Designing a minibinder against pyridoxamine 5'-phosphate oxidase

A phenylalanine on a strand, right beside a loop arginine, marks this site on pyridoxamine 5'-phosphate oxidase from Actinomycetota. An 89-residue minibinder meets the site with its third and fourth helices. All structures here are models, so every effect on binding is a prediction, not a measurement.

Target sequence: MLAAGRFGTLAAVRSTGHPHLSTVLYDWDPAERTVRVSTTAERLKARQLRRDPHASLHVQGPDVWSFAVAEGLAEVSEPTAVPGDTVGRELLALTPGFPDPADEAAFLAQAVTDRRVVVRLRVSRLYGTALDITG

Starting binder: MREELAELRRLWGEVEGRRDLRSLRAAIRFVISFNEREGDEEAVASLESRAAVASMHPDDDQQVFKDVRIFFRPYAMKPLRELERRVAA

Predicted complex (target, then binder):
Amino acid sequence: MLAAGRFGTLAAVRSTGHPHLSTVLYDWDPAERTVRVSTTAERLKARQLRRDPHASLHVQGPDVWSFAVAEGLAEVSEPTAVPGDTVGRELLALTPGFPDPADEAAFLAQAVTDRRVVVRLRVSRLYGTALDITG
Amino acid sequence: MREELAELRRLWGEVEGRRDLRSLRAAIRFVISFNEREGDEEAVASLESRAAVASMHPDDDQQVFKDVRIFFRPYAMKPLRELERRVAA
Repeated sequence: MLAAGRFGTLAAVRSTGHPHLSTVLYDWDPAERTVRVSTTAERLKARQLRRDPHASLHVQGPDVWSFAVAEGLAEVSEPTAVPGDTVGRELLALTPGFPDPADEAAFLAQAVTDRRVVVRLRVSRLYGTALDITG
Repeated sequence: MREELAELRRLWGEVEGRRDLRSLRAAIRFVISFNEREGDEEAVASLESRAAVASMHPDDDQQVFKDVRIFFRPYAMKPLRELERRVAA
């Protein structure tokens, strides 16, 4: 389920203690047990996770009774600052890539303009009714 | 094939000009159809998720627009460059 899914609900902790829920596109890395989500440095979820790294991702299965939750601690990268830096390459790896180098360069430049970060959810616990961690 | 290239260019131009989720969904749907015809099931599944996220928000949500657009871009550019190559051949 986690490996087959492309979007889910990310839960972060607000300063009030309430969960903040948002729909996110994600990438699952089963070898490192890491969920990656791209956002921008100024978005609320990035700021919340820097303050309190406790997070969960809920992924809905094909029916109402099927789900998976990836629970863990989030790391939020620095914004990509130079096209092709380490963070920029990590963002590029979340795509199938570009055959044309000019299109790749445009992607990397846009990520810098957006002040894009990678949220890395280091998963310590998987639970749910239908787990697929192999990817 | 010239018609497909012209349509993809038009849809991408609308995405860049209008910068709204309605235009983005239309472009995503076109690229889904392209990948269905090419038999790329992985691309279709990924694009369906992007279309779903774009459908869950108001058309003028700029934060969601930027998030979906940047990761849709590789799926748009690949068929665009391929169609350009085919037309030029």

Each candidate is compared with the parent, the best design up to that point. Edits are always to the binder.

1. Q: What does D67S+P74E do in helix 4? A: The candidate is predicted to bind much worse. In the parent, D67 forms salt bridges with target R43 and R116, while P74 rests against target T95, P96 and F98. The candidate cannot be placed reliably. Losing the acid or pushing a charge against that largely nonpolar loop could each be responsible.

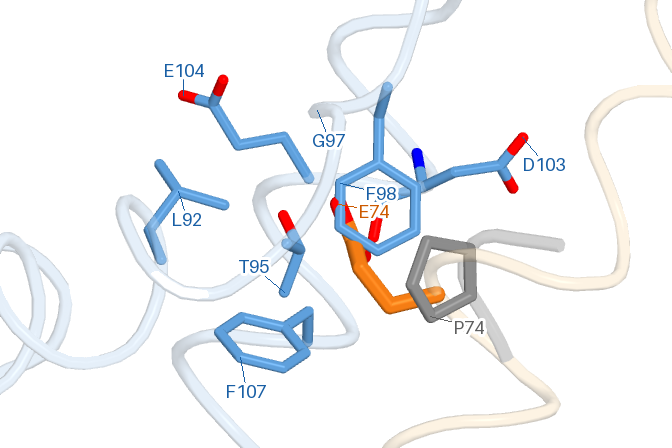
P74E is overlaid on the parent's pose near target T95, G97 and F98, with the old side chain gray, the new one orange and target residues blue. Each close-up shows one of several predicted models, with close polar atoms joined by dashes; some don't hold up in repeat predictions, and the text doesn't count them.

2. Q: How does A52G in helix 3 fare? A: Predicted binding is much worse. A52 lies against target F7, and with glycine no dependable complex emerges. The missing methyl group may matter for covering the ring, and glycine may also loosen the helix.

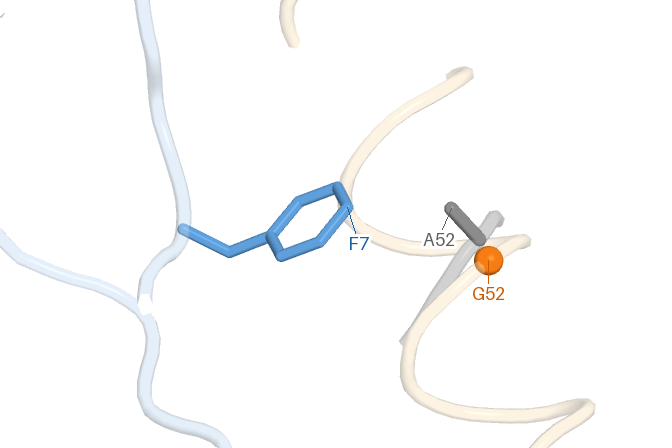
A52G is shown beside target F7.

3. Q: What follows from R50F+F71K, spanning both helices? A: This candidate is predicted to bind much better and becomes the parent. F50 touches target L25, as R50 did, but with a nonpolar ring. Position 71 gives up packing against target S38, L94, T95 and F107, and as lysine lies along L25 and forms a salt bridge with target D27. Both changes look chemically suitable, but their shares of the gain cannot be separated.

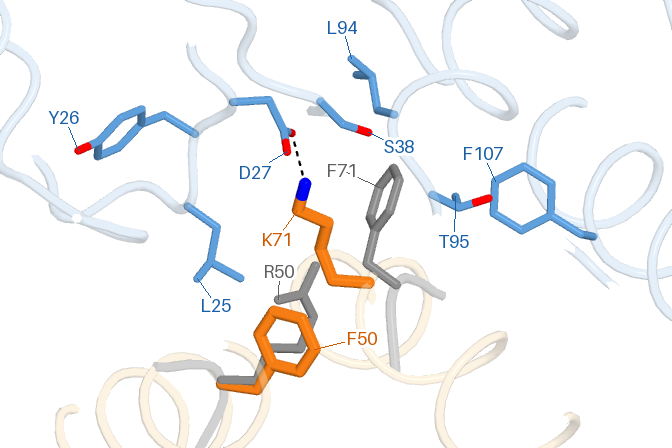
R50F+F71K is shown with target L25, D27, S38, L94, T95 and F107.

4. Q: What about Q63Y+K66D in helix 4? A: It is predicted to bind worse. Y63 still leans on target R43 but lacks the hydrogen bonds Q63 made there. D66 only grazes target R116, losing the backbone hydrogen bond of K66. Binder R69 and R73 also leave target Q110 and F107. Either edit could account for the decline.

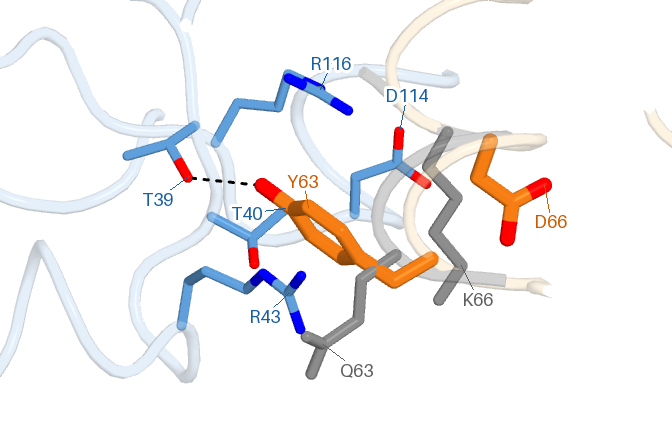
Q63Y+K66D is shown near target T40, R43, D114 and R116.

5. Q: How does F50S compare with the parent? A: The models predict worse binding. Serine hardly reaches target L25, which the ring covered, and binder S46 loses its hydrogen bond to target R6. A small polar side chain probably leaves too much of the leucine exposed.

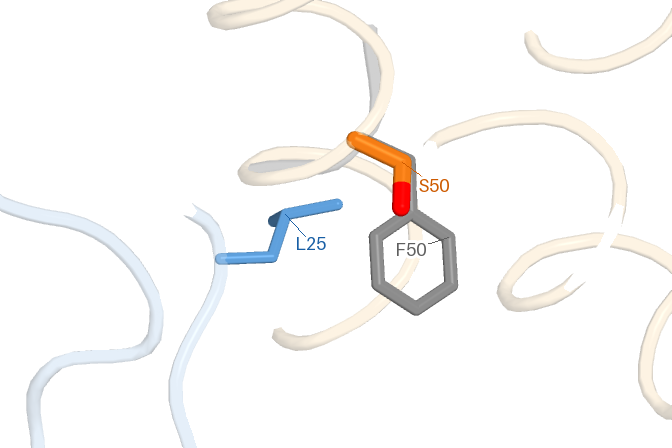
F50S is shown beside target L25.

6. Q: What is the effect of Q63E? A: Binding is predicted to be better, and the edit is carried forward. Q63 hydrogen-bonded to target R43, whereas E63 stays against that arginine and hydrogen-bonds to target T40. Binder R81 also gains packing against target D103. A negative charge plausibly suits this arginine-rich area, although E63 forms no salt bridge in this model.

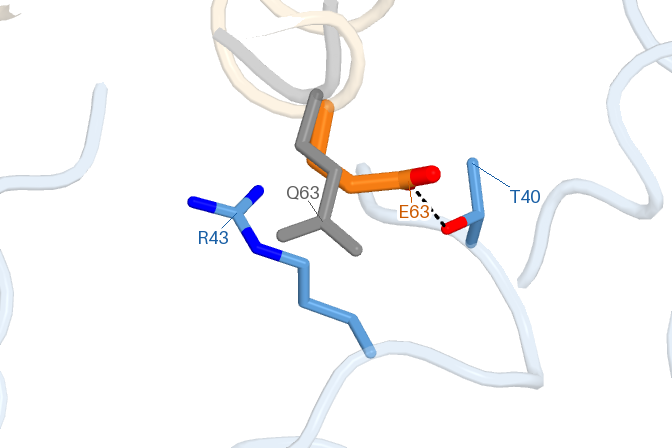
Q63E is shown with target T40 and R43.

7. Q: Where does S46Y+P74S leave the design? A: The candidate is expected to bind worse. In helix 3, Y46 rests on target R6 in place of serine's hydrogen bond. S74 keeps target P96 and F98 but loses T95. The salt bridge from binder E42 to R6 and the contact of binder S49 with target F7 also go. With both regions disturbed, neither edit can be singled out.

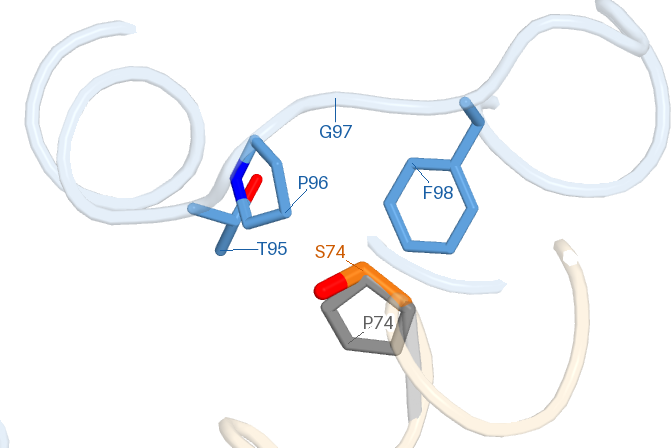
P74S is shown beside target T95, P96, G97 and F98.

8. Q: What happens with K71A+P74I? A: Much worse binding is predicted, and the model settles on no trustworthy arrangement. Alanine cannot supply the salt bridge K71 makes with target D27, and branched isoleucine may fit poorly where proline meets target T95, P96 and F98. The result does not tell these causes apart.

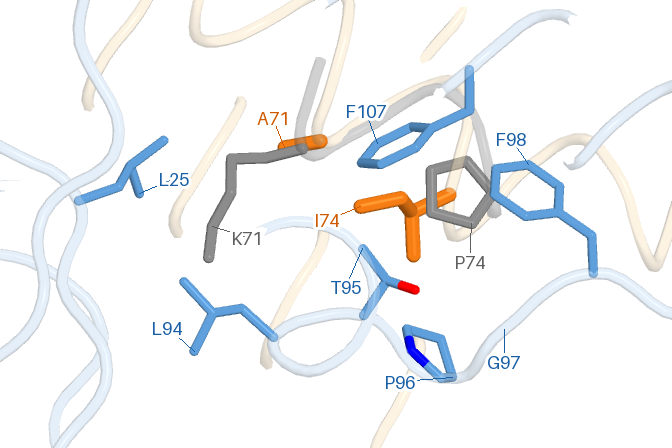
K71A+P74I is overlaid on the parent's pose near target L25, T95, P96 and F98.

9. Q: How does V53K in helix 3 turn out? A: It is predicted to bind much worse. V53 nestles among target F7, T23 and L25, while the lysine version has no reliable docked position. A long, charged side chain is probably hard to bury on this mostly hydrophobic strand surface.

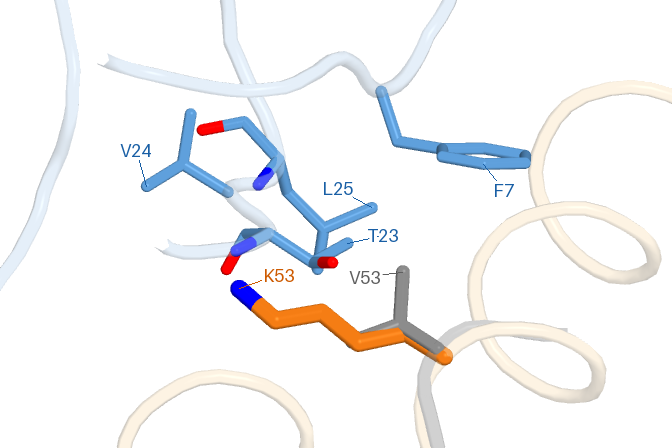
V53K is overlaid on the parent's pose near target F7, T23 and L25.

10. Q: What does R81Y do, far along helix 4? A: The prediction is for much worse binding. R81 forms salt bridges with target D100 and D103. Tyrosine touches target P99 and D100 but has no positive charge, suggesting that packing cannot replace charge pairing here.

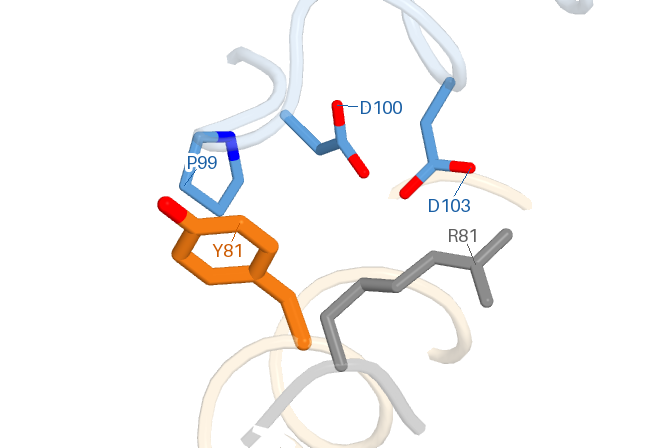
R81Y is shown with target P99, D100 and D103.

11. Q: And F50Y? A: Predicted binding is about the same, so the parent keeps F50. Tyrosine covers target L25 as phenylalanine does, though binder I70 loses target Q110 and R81 no longer packs against target D103. Together with F50S, this suggests that the ring is useful and a hydroxyl on it is tolerated.

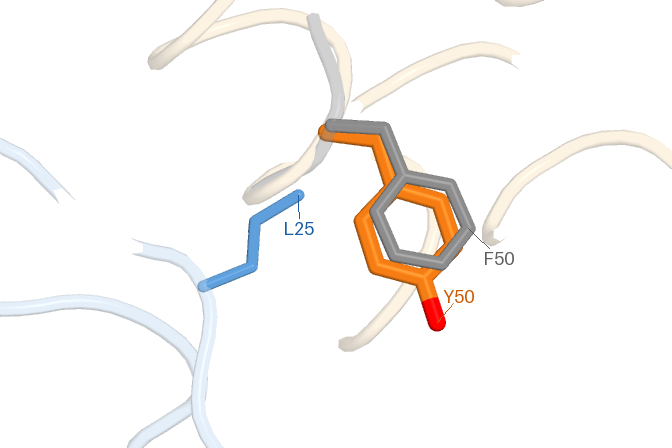
F50Y is shown beside target L25.

12. Q: What comes of D67E? A: The candidate is predicted to bind much worse. E67 keeps the salt bridges to target R43 and R116, so charge does not explain it. Binder E63 trades its hydrogen bond to target T40 for a salt bridge with R43, and binder R69 and I70 lose their respective contacts with target D114 and Q110. The extra methylene may push helix 4 out of its preferred position.

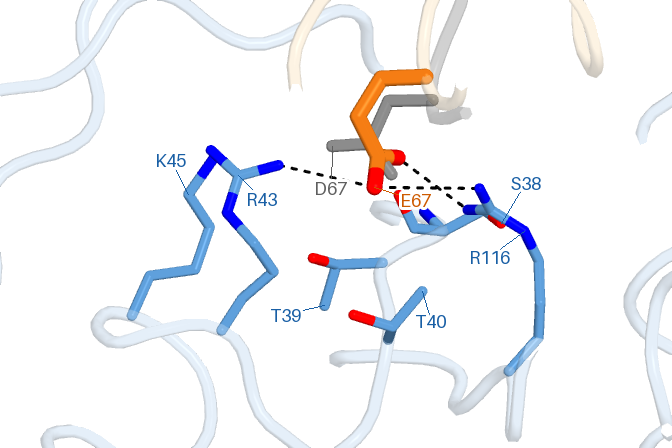
D67E is shown with target T40, R43 and R116.

13. Q: How does A52V+D67E perform? A: It is expected to bind much worse. V52 touches target F7 as alanine did, but binder M56 loses that ring. E67 pairs with target R43 and no longer with R116, and the E63 bond to target T40 is gone. Since D67E alone already brings a large predicted loss, this says little about valine.

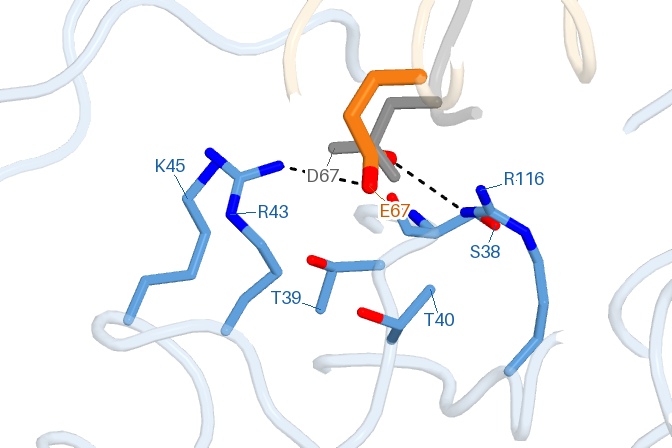
D67E, from A52V+D67E, is shown near target T40, R43 and R116.

14. Q: What does E42Q+S46V change in helix 3? A: Modelled binding becomes much worse. In the parent, E42 forms a salt bridge with target R6 and S46 hydrogen-bonds to it. Q42 makes no lasting contact, and V46 merely brushes target F7. The arginine probably needs a polar partner, though the two losses are not separated.

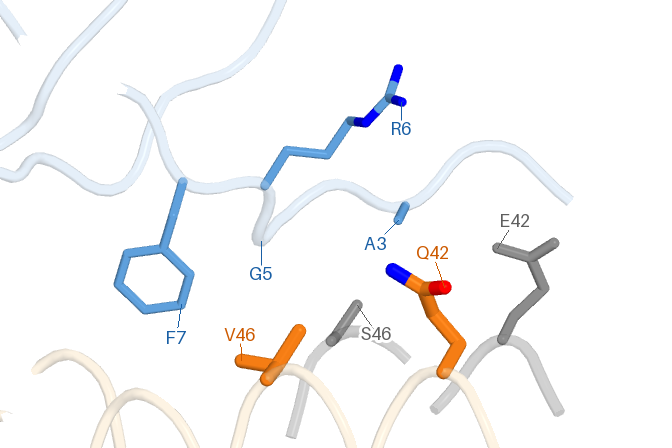
E42Q+S46V is shown near target R6 and F7.

15. Q: What results from R73F in helix 4? A: The candidate is predicted to bind better and takes over as parent. R73 lay against target F107, and F73 extends that contact to target F98 and A106. The ring appears to suit this hydrophobic patch, enough to outweigh losses that include binder R69's salt bridge with target D114 and M77's contact with F98.

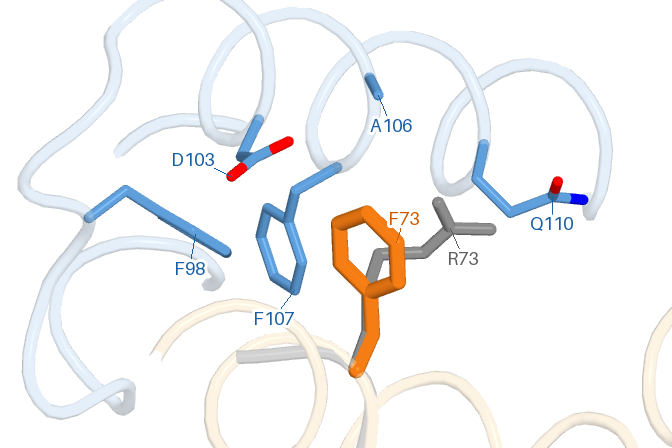
R73F is shown with target F98, A106 and F107.

16. Q: How does S46Y do by itself? A: The models predict much worse binding. As in candidate 7, tyrosine lies against target R6 without serine's hydrogen bond, and a new contact between binder F73 and target D103 does not compensate. Losing that bond, adding bulk or both may explain it. The predicted drop is smaller in candidate 7, but its parent differs, so P74S cannot be called a remedy.

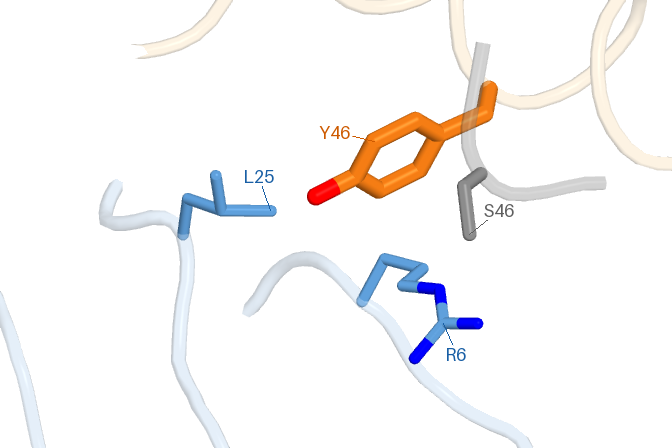
S46Y is shown with target R6 and L25.

17. Q: What is the outcome of V64Q in helix 4? A: Predicted binding is essentially unchanged, and the parent stays. V64 only skims target R43, and Q64 skims target T23 and R43. The position seems too lightly engaged for this swap to matter.

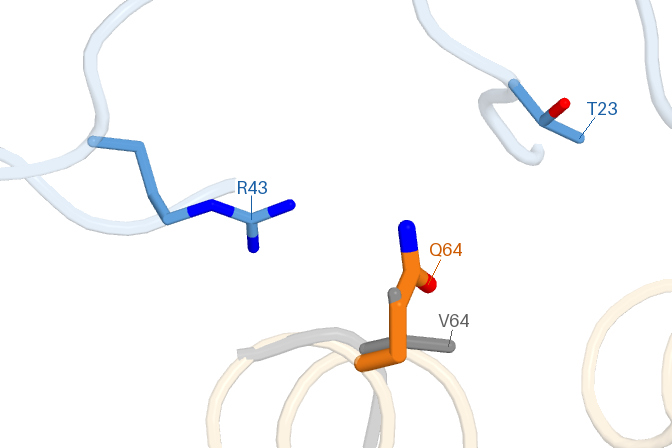
V64Q is shown near target T23 and R43.

The best design overall is candidate 15, which carries R50F+Q63E+F71K+R73F. It has a confidently modelled interface and is predicted to bind much better than the starting binder.

Final binder: MREELAELRRLWGEVEGRRDLRSLRAAIRFVISFNEREGDEEAVASLESFAAVASMHPDDDQEVFKDVRIKFFPYAMKPLRELERRVAA

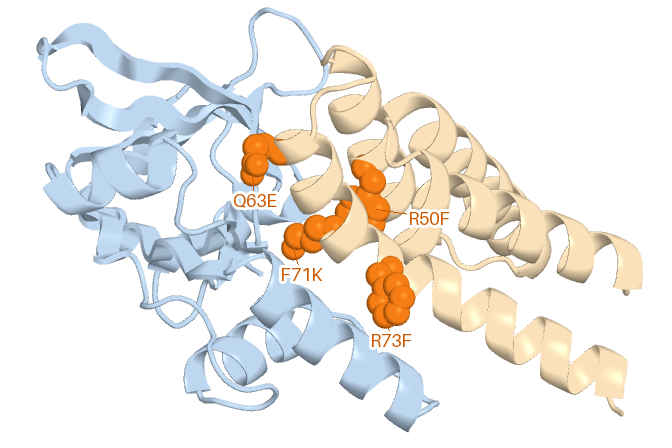
The final complex is shown with the target pale blue, the binder pale orange and the side chains that differ from the start as orange spheres.

Against this target, the predictions favor nonpolar packing bordered by well-fitted polar and charged partners. On helix 3, they favor small, polar S46 for target R6, compact A52 and V53 against target F7, and phenylalanine or tyrosine at 50 over target L25.

On helix 4, they favor glutamate at 63 beside target T40 and R43, the shorter acid D67 for target R43 and R116, a ring at 73 against target F98, A106 and F107, and positive R81 for target D100 and D103. K71 facing target D27 and P74 against the target's T95 to F98 loop also look worth keeping, though both are tested only in paired edits.

The predictions argue against bulk at 46, serine at 50, glycine at 52, lysine at 53 and tyrosine at 81. They also disfavor lengthening the acid at 67, even when its salt bridges survive.